The target was a helix-turn-helix protein from Legionella, possibly a single domain of it: MNDYIGSSFDEFLEEENLWVEMEVLAIKRPLIKQIAEYLKENKLSKTDFAKQMKINVSQLNRFLDSKNANLNLKNLVALAKALGKQVEVNFVD

Starting antibody Fv, with heavy (HC) and light (LC) chains each numbered sequentially: VH: QVQLVQSGAEVKKPGASVKVSCKASGYTPTNLIIHWVRQAPGQGLEWIGKIGISSGKTHFNQKFEDRATLTVDRSTSTVYMELSSLRSEDTAVYYCAKLPILDSDYWGQGTTVTVSS VL: DIQMTQSPSSLSASVGDRVTITCRTSGNRYSFLAWYQQKPGKAPKLLIYNIDILEDAVPSRFSGSGSGTDYTLTISSLQPEDFATYYCQHGSRKPYTFGGGTKVEIK

The two are predicted to dock like this:
């Protein structure tokens, strides 16, 4: 039997999780920038903005964390709504 | 933390091959991927390829696919880069490195390879 | 494969100047980009990874930005120890590519 087919470990499969996280962060980056611009233009603190969204500050801080690859679609829609915007998601080539 | 220690300088004639070693020592994660990068005198950095230290799987820069071979001795956590059919333009410092994605990097000290008549 | 154009190839600046170095890529949307500093006789030193994340112990005068095809490294107030060559580096699941480098000389 060929061990390559049944191999238990592959660094590139492990690395794939990091690439997926990096891609999530790439999606978040422009959104974080839009939120930062909105806060600046409206002279809002993160605390004030979280109150307007009716979420706790820790949820907002997790989204704004440029190293956190967690992205909840419900939270994304809520954030867009708070900015007066909509979310569009498509699979692309 | 992991440390990358490379073999010593090499002098080769055109047409020969060179084999540079890179030993991973200290804490060595099983998912370590070692990259090879070279730098000719007065020139920039050029990526050669990468190898998984446990699996031995490789990916190469297309420029080097025909001449470069990457291998690993898992028992010693040592990676080898072999470059064949050497030319004078292969004269460079050759580095092994762990390159970042969402984490930090580590570089070997470099191995000077000189190809001259 | 990603092609990288780094500019300028060299520059001279005074201590305290704001310095901007750019990399243009051939259009990979979801790609890793890092910035390195290299001093003569030394291996490259990571400054910034994933476009704008500052490596530990790197001074805050260094920053990264960019999106799509255009990326920048900025040194907000150049210091004497910042004399070096700087490289951008693109990575993906398979191929990695370095920019051609920018030599920063301090007047």
């Amino acid at each position: 039997m060929n061990d390559y087919i049944g191999s238990s470990f592959d660094e590139f499969l492990e690395e794939e999780n990091l690439w997926v996280e990096m891609e999530v962060l790439a999606i978040k980056r422009p959104l974080i920038k839009q939120i930062a611009e909105y806060l600046k233009e409206n002279k809002l603190s993160k605390t004030d903005f979280a109150k307007q969204m009716k979420i706790n500050v820790s949820q907002l801080n997790r989204f704004l964390d440029s190293k956190n690859a967690n992205l909840n679609l419900k939270n994304l829609v809520a954030l867009a709504k708070a900015l007066g915007k909509q979310v569009e998601v498509n699979f692309v080539d | 933390q992991v440390q990358l220690v490379q073999s010593g300088a090499e002098v080769k004639k055109p047409g020969a091959s060179v084999k540079v070693s890179c030993k991973a020592s200290g804490y060595t994660p099983t998912n370590l991927i070692i990259h090879w990068v070279r730098q000719a005198p007065g020139q920039g950095l050029e990526w050669i390829g990468k190898i998984g230290i446990s699996s031995g799987k490789t990916h190469f820069n297309q420029k080097f696919e025909d001449r470069a071979t990457l291998t690993v001795d898992r028992s010693t956590s040592t990676v080898y880069m072999e470059l064949s059919s050497l030319r004078s333009e292969d004269t460079a410092v050759y580095y092994c490195a762990k390159l970042p994605i969402l984490d930090s990097d580590y570089w070997g000290q470099g191995t000077t390879v000189t190809v001259s008549s | 494969d990603i092609q990288m154009t780094q500019s300028p190839s060299s520059l001279s600046a005074s201590v305290g100047d704001r310095v901007t170095i750019t990399c243009r890529t051939s259009g990979n949307r979801y790609s890793f980009l890092a910035w390195y500093q290299q001093k003569p006789g030394k291996a490259p030193k990571l400054l910034i990874y994933n476009i704008d994340i500052l490596e530990d112990a790197v001074p805050s005068r260094f920053s990264g930005s960019g999106s799509g095809t255009d990326y920048t490294l900025t040194i907000s107030s150049l210091q004497p120890e910042d004399f070096a060559t700087y490289y951008c580096q693109h990575g993906s699941r398979k191929p990695y590519t370095f920019g051609g480098g920018t030599k920063v000389e301090i007047k």

All structures and binding outcomes described here were computed, and none was measured experimentally.

The first mutant, HC G52H, ranked far worse than the starting sequence. This CDR-H2 glycine had only grazed target E11 and F12. Histidine packed against target E11 and E15 and hydrogen-bonded to E15, but HC I33 lost its packing with E11 and F12, and HC K50 also lost F12. The added bulk probably displaced these neighbours from the target.

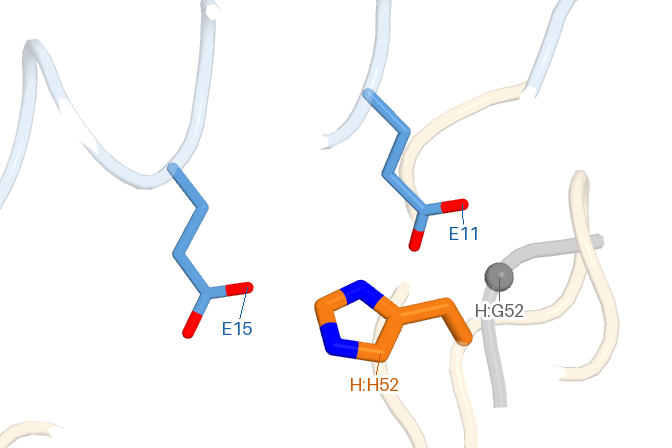
HC G52H, with the old residue in gray, the new one in orange, and target E11 and E15 in blue. Each close-up shows one of several predicted models, with close polar atoms joined by dashes; a bond that most other predictions lack is treated as absent in the text.

With LC S31N, computed binding went up. Serine and asparagine at this CDR-L1 position both made only marginal contact with target M22, so the contacts did not explain the gain. The mutant became the parent sequence, the best design so far and the basis for comparison.

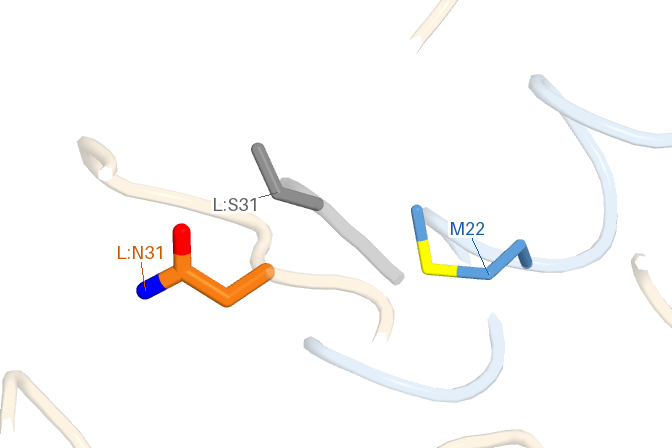
LC S31N shown with target M22.

LC Y30I + LC R93N sent computed binding sharply down. In the parent sequence, LC Y30 of CDR-L1 lay against target E23, A26 and I27, while LC R93 of CDR-L3 contacted target W19 and formed salt bridges with E16 and E23. The mutant could not be placed reliably on the target, leaving its contacts unknown. Loss of the aromatic ring, the positive charge or both may have been responsible.

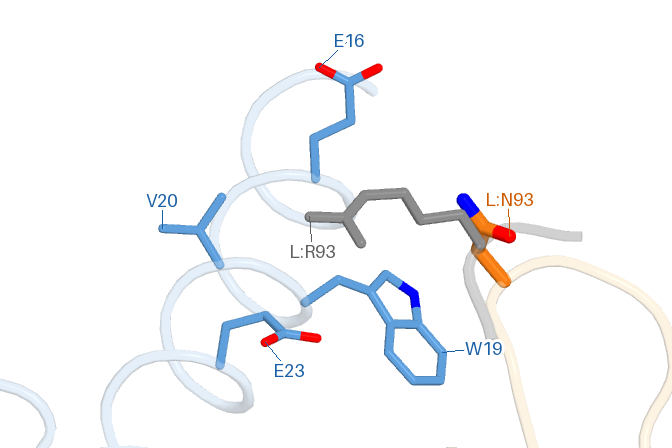
LC R93N shown with target E16, W19, V20 and E23.

LC G91W + LC Y96L ranked far below the parent sequence. Both original CDR-L3 residues had lightly touched target W19, and the tyrosine also brushed E15. No dependable model of the mutant complex emerged. Tryptophan may have been too large for a site that held glycine, but its effect could not be separated from that of the leucine.

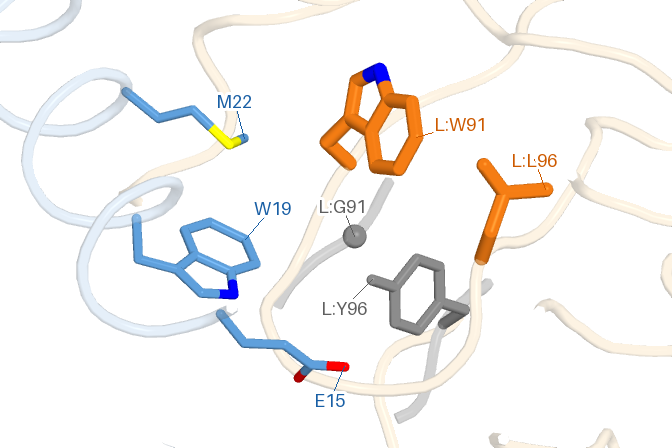
LC G91W + LC Y96L shown with target E15, W19 and M22.

LC I53L + LC Y96R ranked better, and both mutations joined LC S31N in the parent sequence. In CDR-L2, leucine rested against target K67 as isoleucine had. In CDR-L3, arginine packed against target W19, which tyrosine had only skimmed. Arginine can lie favourably along a tryptophan ring, and its charge may have suited this acidic helix, although neither mutation was tested alone.

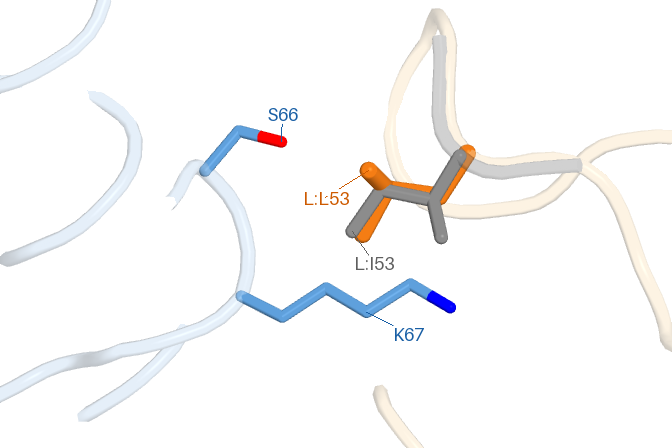
LC I53L shown with target S66 and K67.

Computed binding went down for HC S54N + HC D103P. In CDR-H2, asparagine kept the backbone hydrogen bond to target E11 but lost serine's contact with F9. In CDR-H3, proline gave up aspartate's slight contact with target L18, and the adjacent HC L102 moved from target E21 and L25 to L18. Proline may have reshaped the loop, and new contacts elsewhere, including HC I101 with target M22, did not compensate.

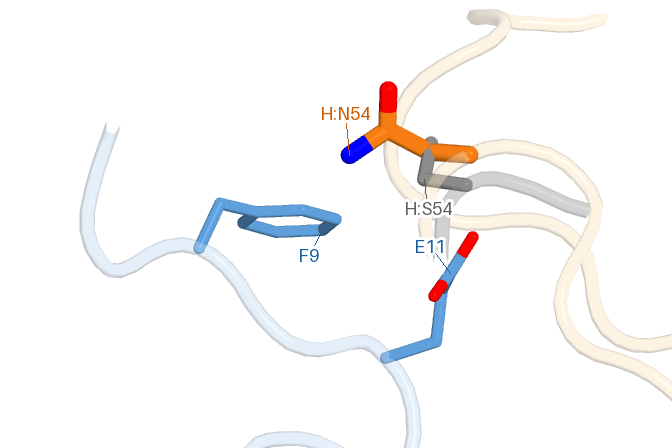
HC S54N shown with target F9 and E11.

HC L102H + LC R93W produced a large fall in computed binding. The CDR-H3 leucine had spanned target E21, M22 and L25, whereas histidine reached only M22. Tryptophan packed against target E16, W19 and V20 but could not replace arginine's salt bridges to E16 and E23. LC Y30 also lost target A26, and LC L53 lost target K67. Either mutation could have driven the decline.

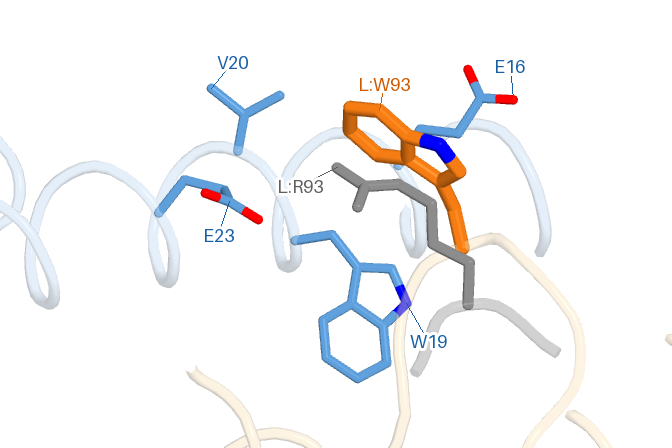
LC R93W shown with target E16, W19, V20 and E23.

The mutant HC N31T + LC F32I ranked worse. In CDR-H1, threonine contacted target E14 where asparagine had contacted F9. In CDR-L1, phenylalanine had covered both target W19 and M22, but isoleucine retained only W19, and LC R96 lost its own contact with W19. Thinner packing around this hydrophobic patch was a plausible cause, though the HC mutation may have contributed.

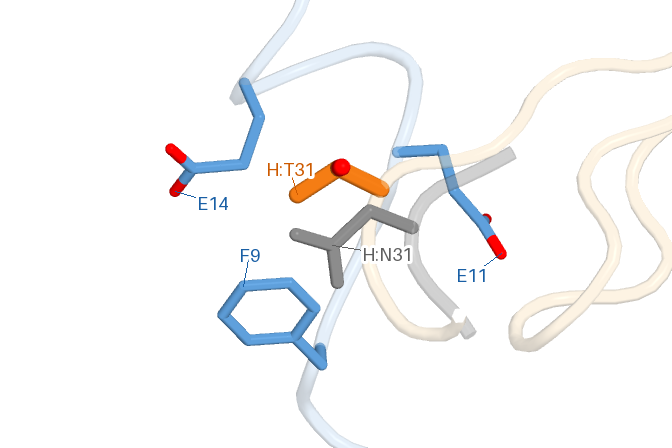
HC N31T shown with target F9, E11 and E14.

For HC G52V + LC Y49L, computed binding dropped steeply. Neither new residue held a stable target contact, and the LC framework tyrosine had only brushed target K67. As with HC G52H, HC I33 lost target E11 and F12, and HC K50 lost F12. The same losses with two dissimilar side chains suggested that close packing here depended on the small size of glycine.

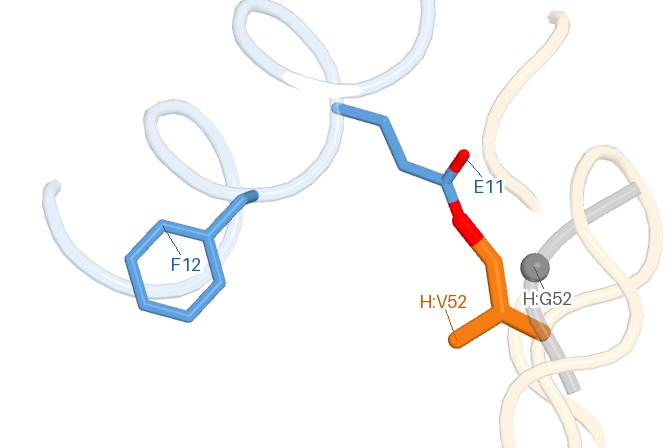
HC G52V shown with target E11 and F12.

LC R93P alone ranked far worse. The salt bridges to target E16 and E23 disappeared, and proline made only glancing contact with E15 and W19. LC Y30 also lost target I27, while LC N50 gained contacts with target M22 and R29. Together with the asparagine and tryptophan mutants, this pointed to a need for a long, positively charged side chain, although proline may also have distorted the loop.

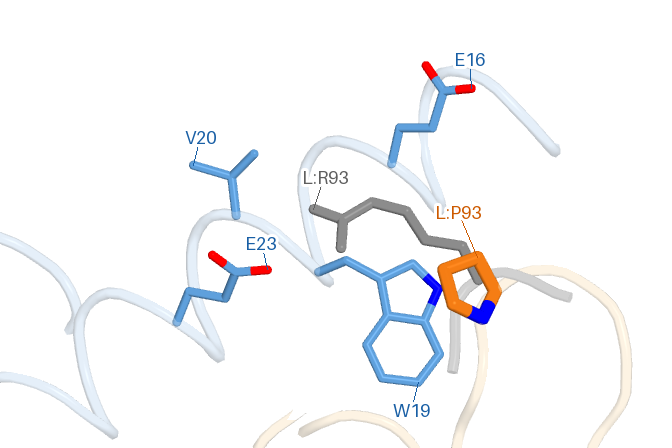
LC R93P shown with target E16, W19, V20 and E23.

HC D103P + LC Y30S lowered computed binding greatly. Serine retained none of tyrosine's packing against target E23, A26 and I27, and LC F32 lost target M22. Proline made no lasting contact, and HC L102 again exchanged target E21 and L25 for L18. That recurrence implicated proline in the CDR-H3 shift, but did not show how much of the penalty it caused.

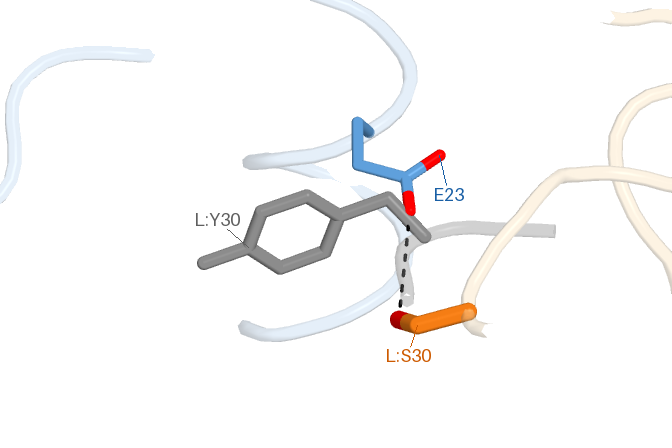
LC Y30S shown with target E23, with the old binder superimposed on the new pose.

HC I53F + HC S55D, both in CDR-H2, ranked worse than the parent sequence. Phenylalanine preserved the backbone hydrogen bond to target E11. Aspartate contacted target S8 and F12, but lost serine's hydrogen bonds to E11 and put a negative charge beside that glutamate. The salt bridge from HC K57 to target D10 was also lost. Repulsion from this acidic stretch was a likely, though not isolated, cause.

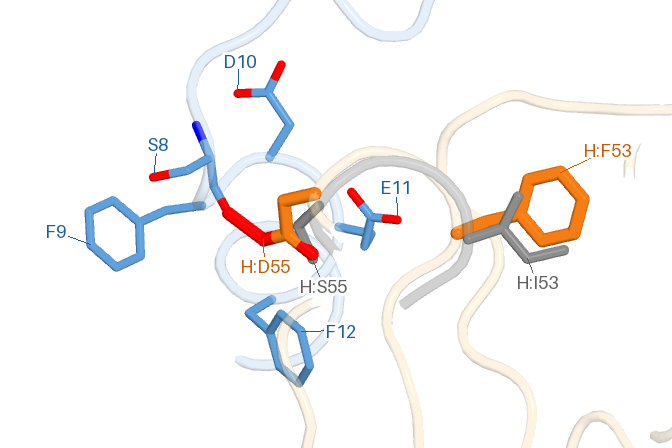
HC I53F + HC S55D shown with target S8, F9, D10, E11 and F12.

With LC Y30H, computed binding went down. Histidine only grazed target M22 and E23, in place of tyrosine's packing against E23, A26 and I27. Its smaller, more polar ring apparently covered this partly hydrophobic helix surface less well, consistent with the mutants that carried isoleucine or serine here.

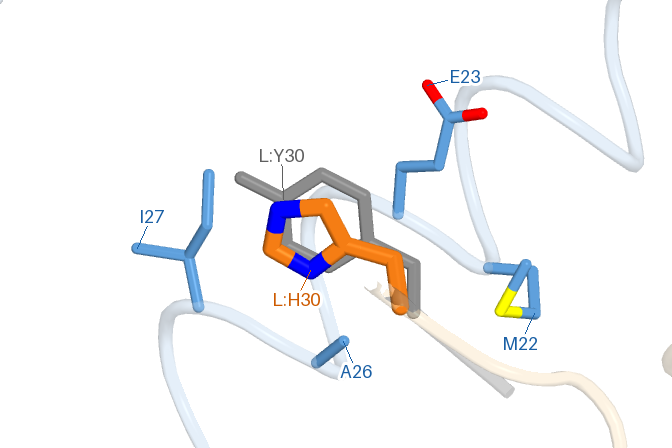
LC Y30H shown with target M22, E23, A26 and I27.

HC I53L left computed binding essentially unchanged and was not carried forward. Leucine made the same backbone hydrogen bond to target E11 as isoleucine and phenylalanine had. A contact made through the main chain would be expected to tolerate such a conservative exchange.

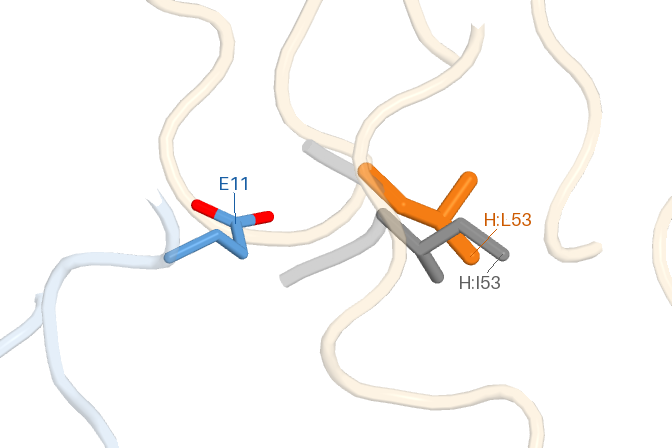
HC I53L shown with target E11.

LC L53R ranked about level with the parent sequence, which was retained. Arginine kept the packing against target K67 and added a hydrogen bond to the backbone of target S66. The extra bond brought no evident benefit, perhaps because it was offset by placing a positive charge near lysine.

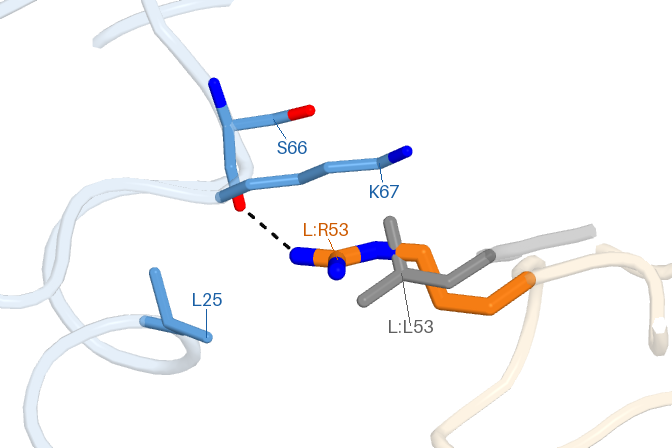
LC L53R shown with target L25, S66 and K67.

HC S55W + HC D103V ranked worse. Tryptophan packed against target F9 and D10 and kept the backbone hydrogen bond to E11, but the bond from the serine hydroxyl was gone. Valine lost aspartate's faint contact with target L18, and HC L102 lost target L25. The added aromatic surface apparently did not outweigh these losses, whose separate costs remained unresolved.

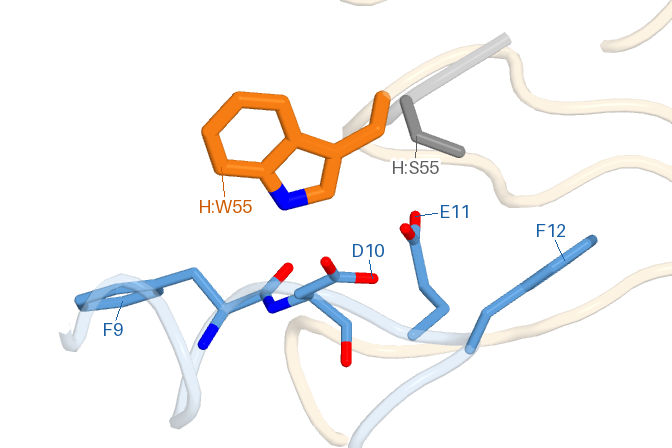
HC S55W shown with target F9, D10, E11 and F12.

The best design overall carried LC S31N + LC I53L + LC Y96R. It ranked better than the starting sequence, and its interface was predicted with moderate confidence.

Final sequence: VH: QVQLVQSGAEVKKPGASVKVSCKASGYTPTNLIIHWVRQAPGQGLEWIGKIGISSGKTHFNQKFEDRATLTVDRSTSTVYMELSSLRSEDTAVYYCAKLPILDSDYWGQGTTVTVSS VL: DIQMTQSPSSLSASVGDRVTITCRTSGNRYNFLAWYQQKPGKAPKLLIYNIDLLEDAVPSRFSGSGSGTDYTLTISSLQPEDFATYYCQHGSRKPRTFGGGTKVEIK

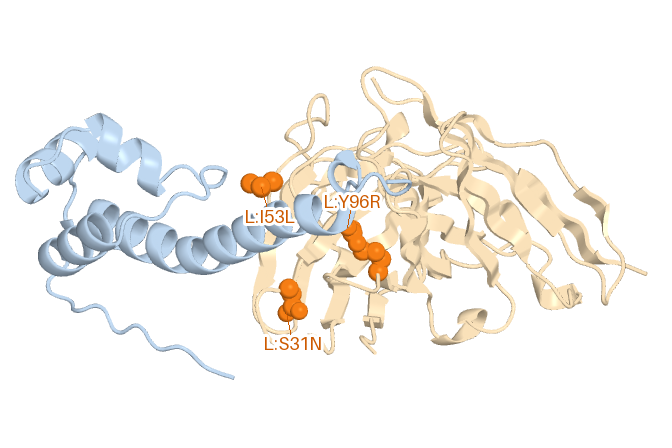
The final complex, with the target in pale blue, the binder in pale orange, and the side chains of LC S31N + LC I53L + LC Y96R as orange spheres.

Overall, the predictions favoured a binder that met the target's acidic residues with positive charge and covered the hydrophobic surface between them. On the LC, the clearest preferences were for R93, bridging target E16 and E23, and for the large aromatic ring of Y30 against target E23, A26 and I27. Evidence from paired mutations also supported LC F32 and LC R96 around target W19, and hydrophobic HC L102 across target E21, M22 and L25. LC N31 was preferred to serine without a clear structural reason.

In CDR-H2, the predictions favoured glycine at HC 52 and, less certainly, a small hydrogen-bond donor at HC 55 facing target E11. Nearby, HC I33 packed against target F12, and HC K50 and HC K57 formed salt bridges with target E15 and D10, respectively, although these three were never mutated. HC 53 accepted isoleucine or leucine, and LC 53 leucine or arginine. The changes to avoid were added bulk at HC 52, loss of charge at LC 93 and smaller side chains at LC 30, and probably also an acid at HC 55 or replacement of HC D103. New contacts generally did not raise computed binding when they came at the expense of established packing or salt bridges.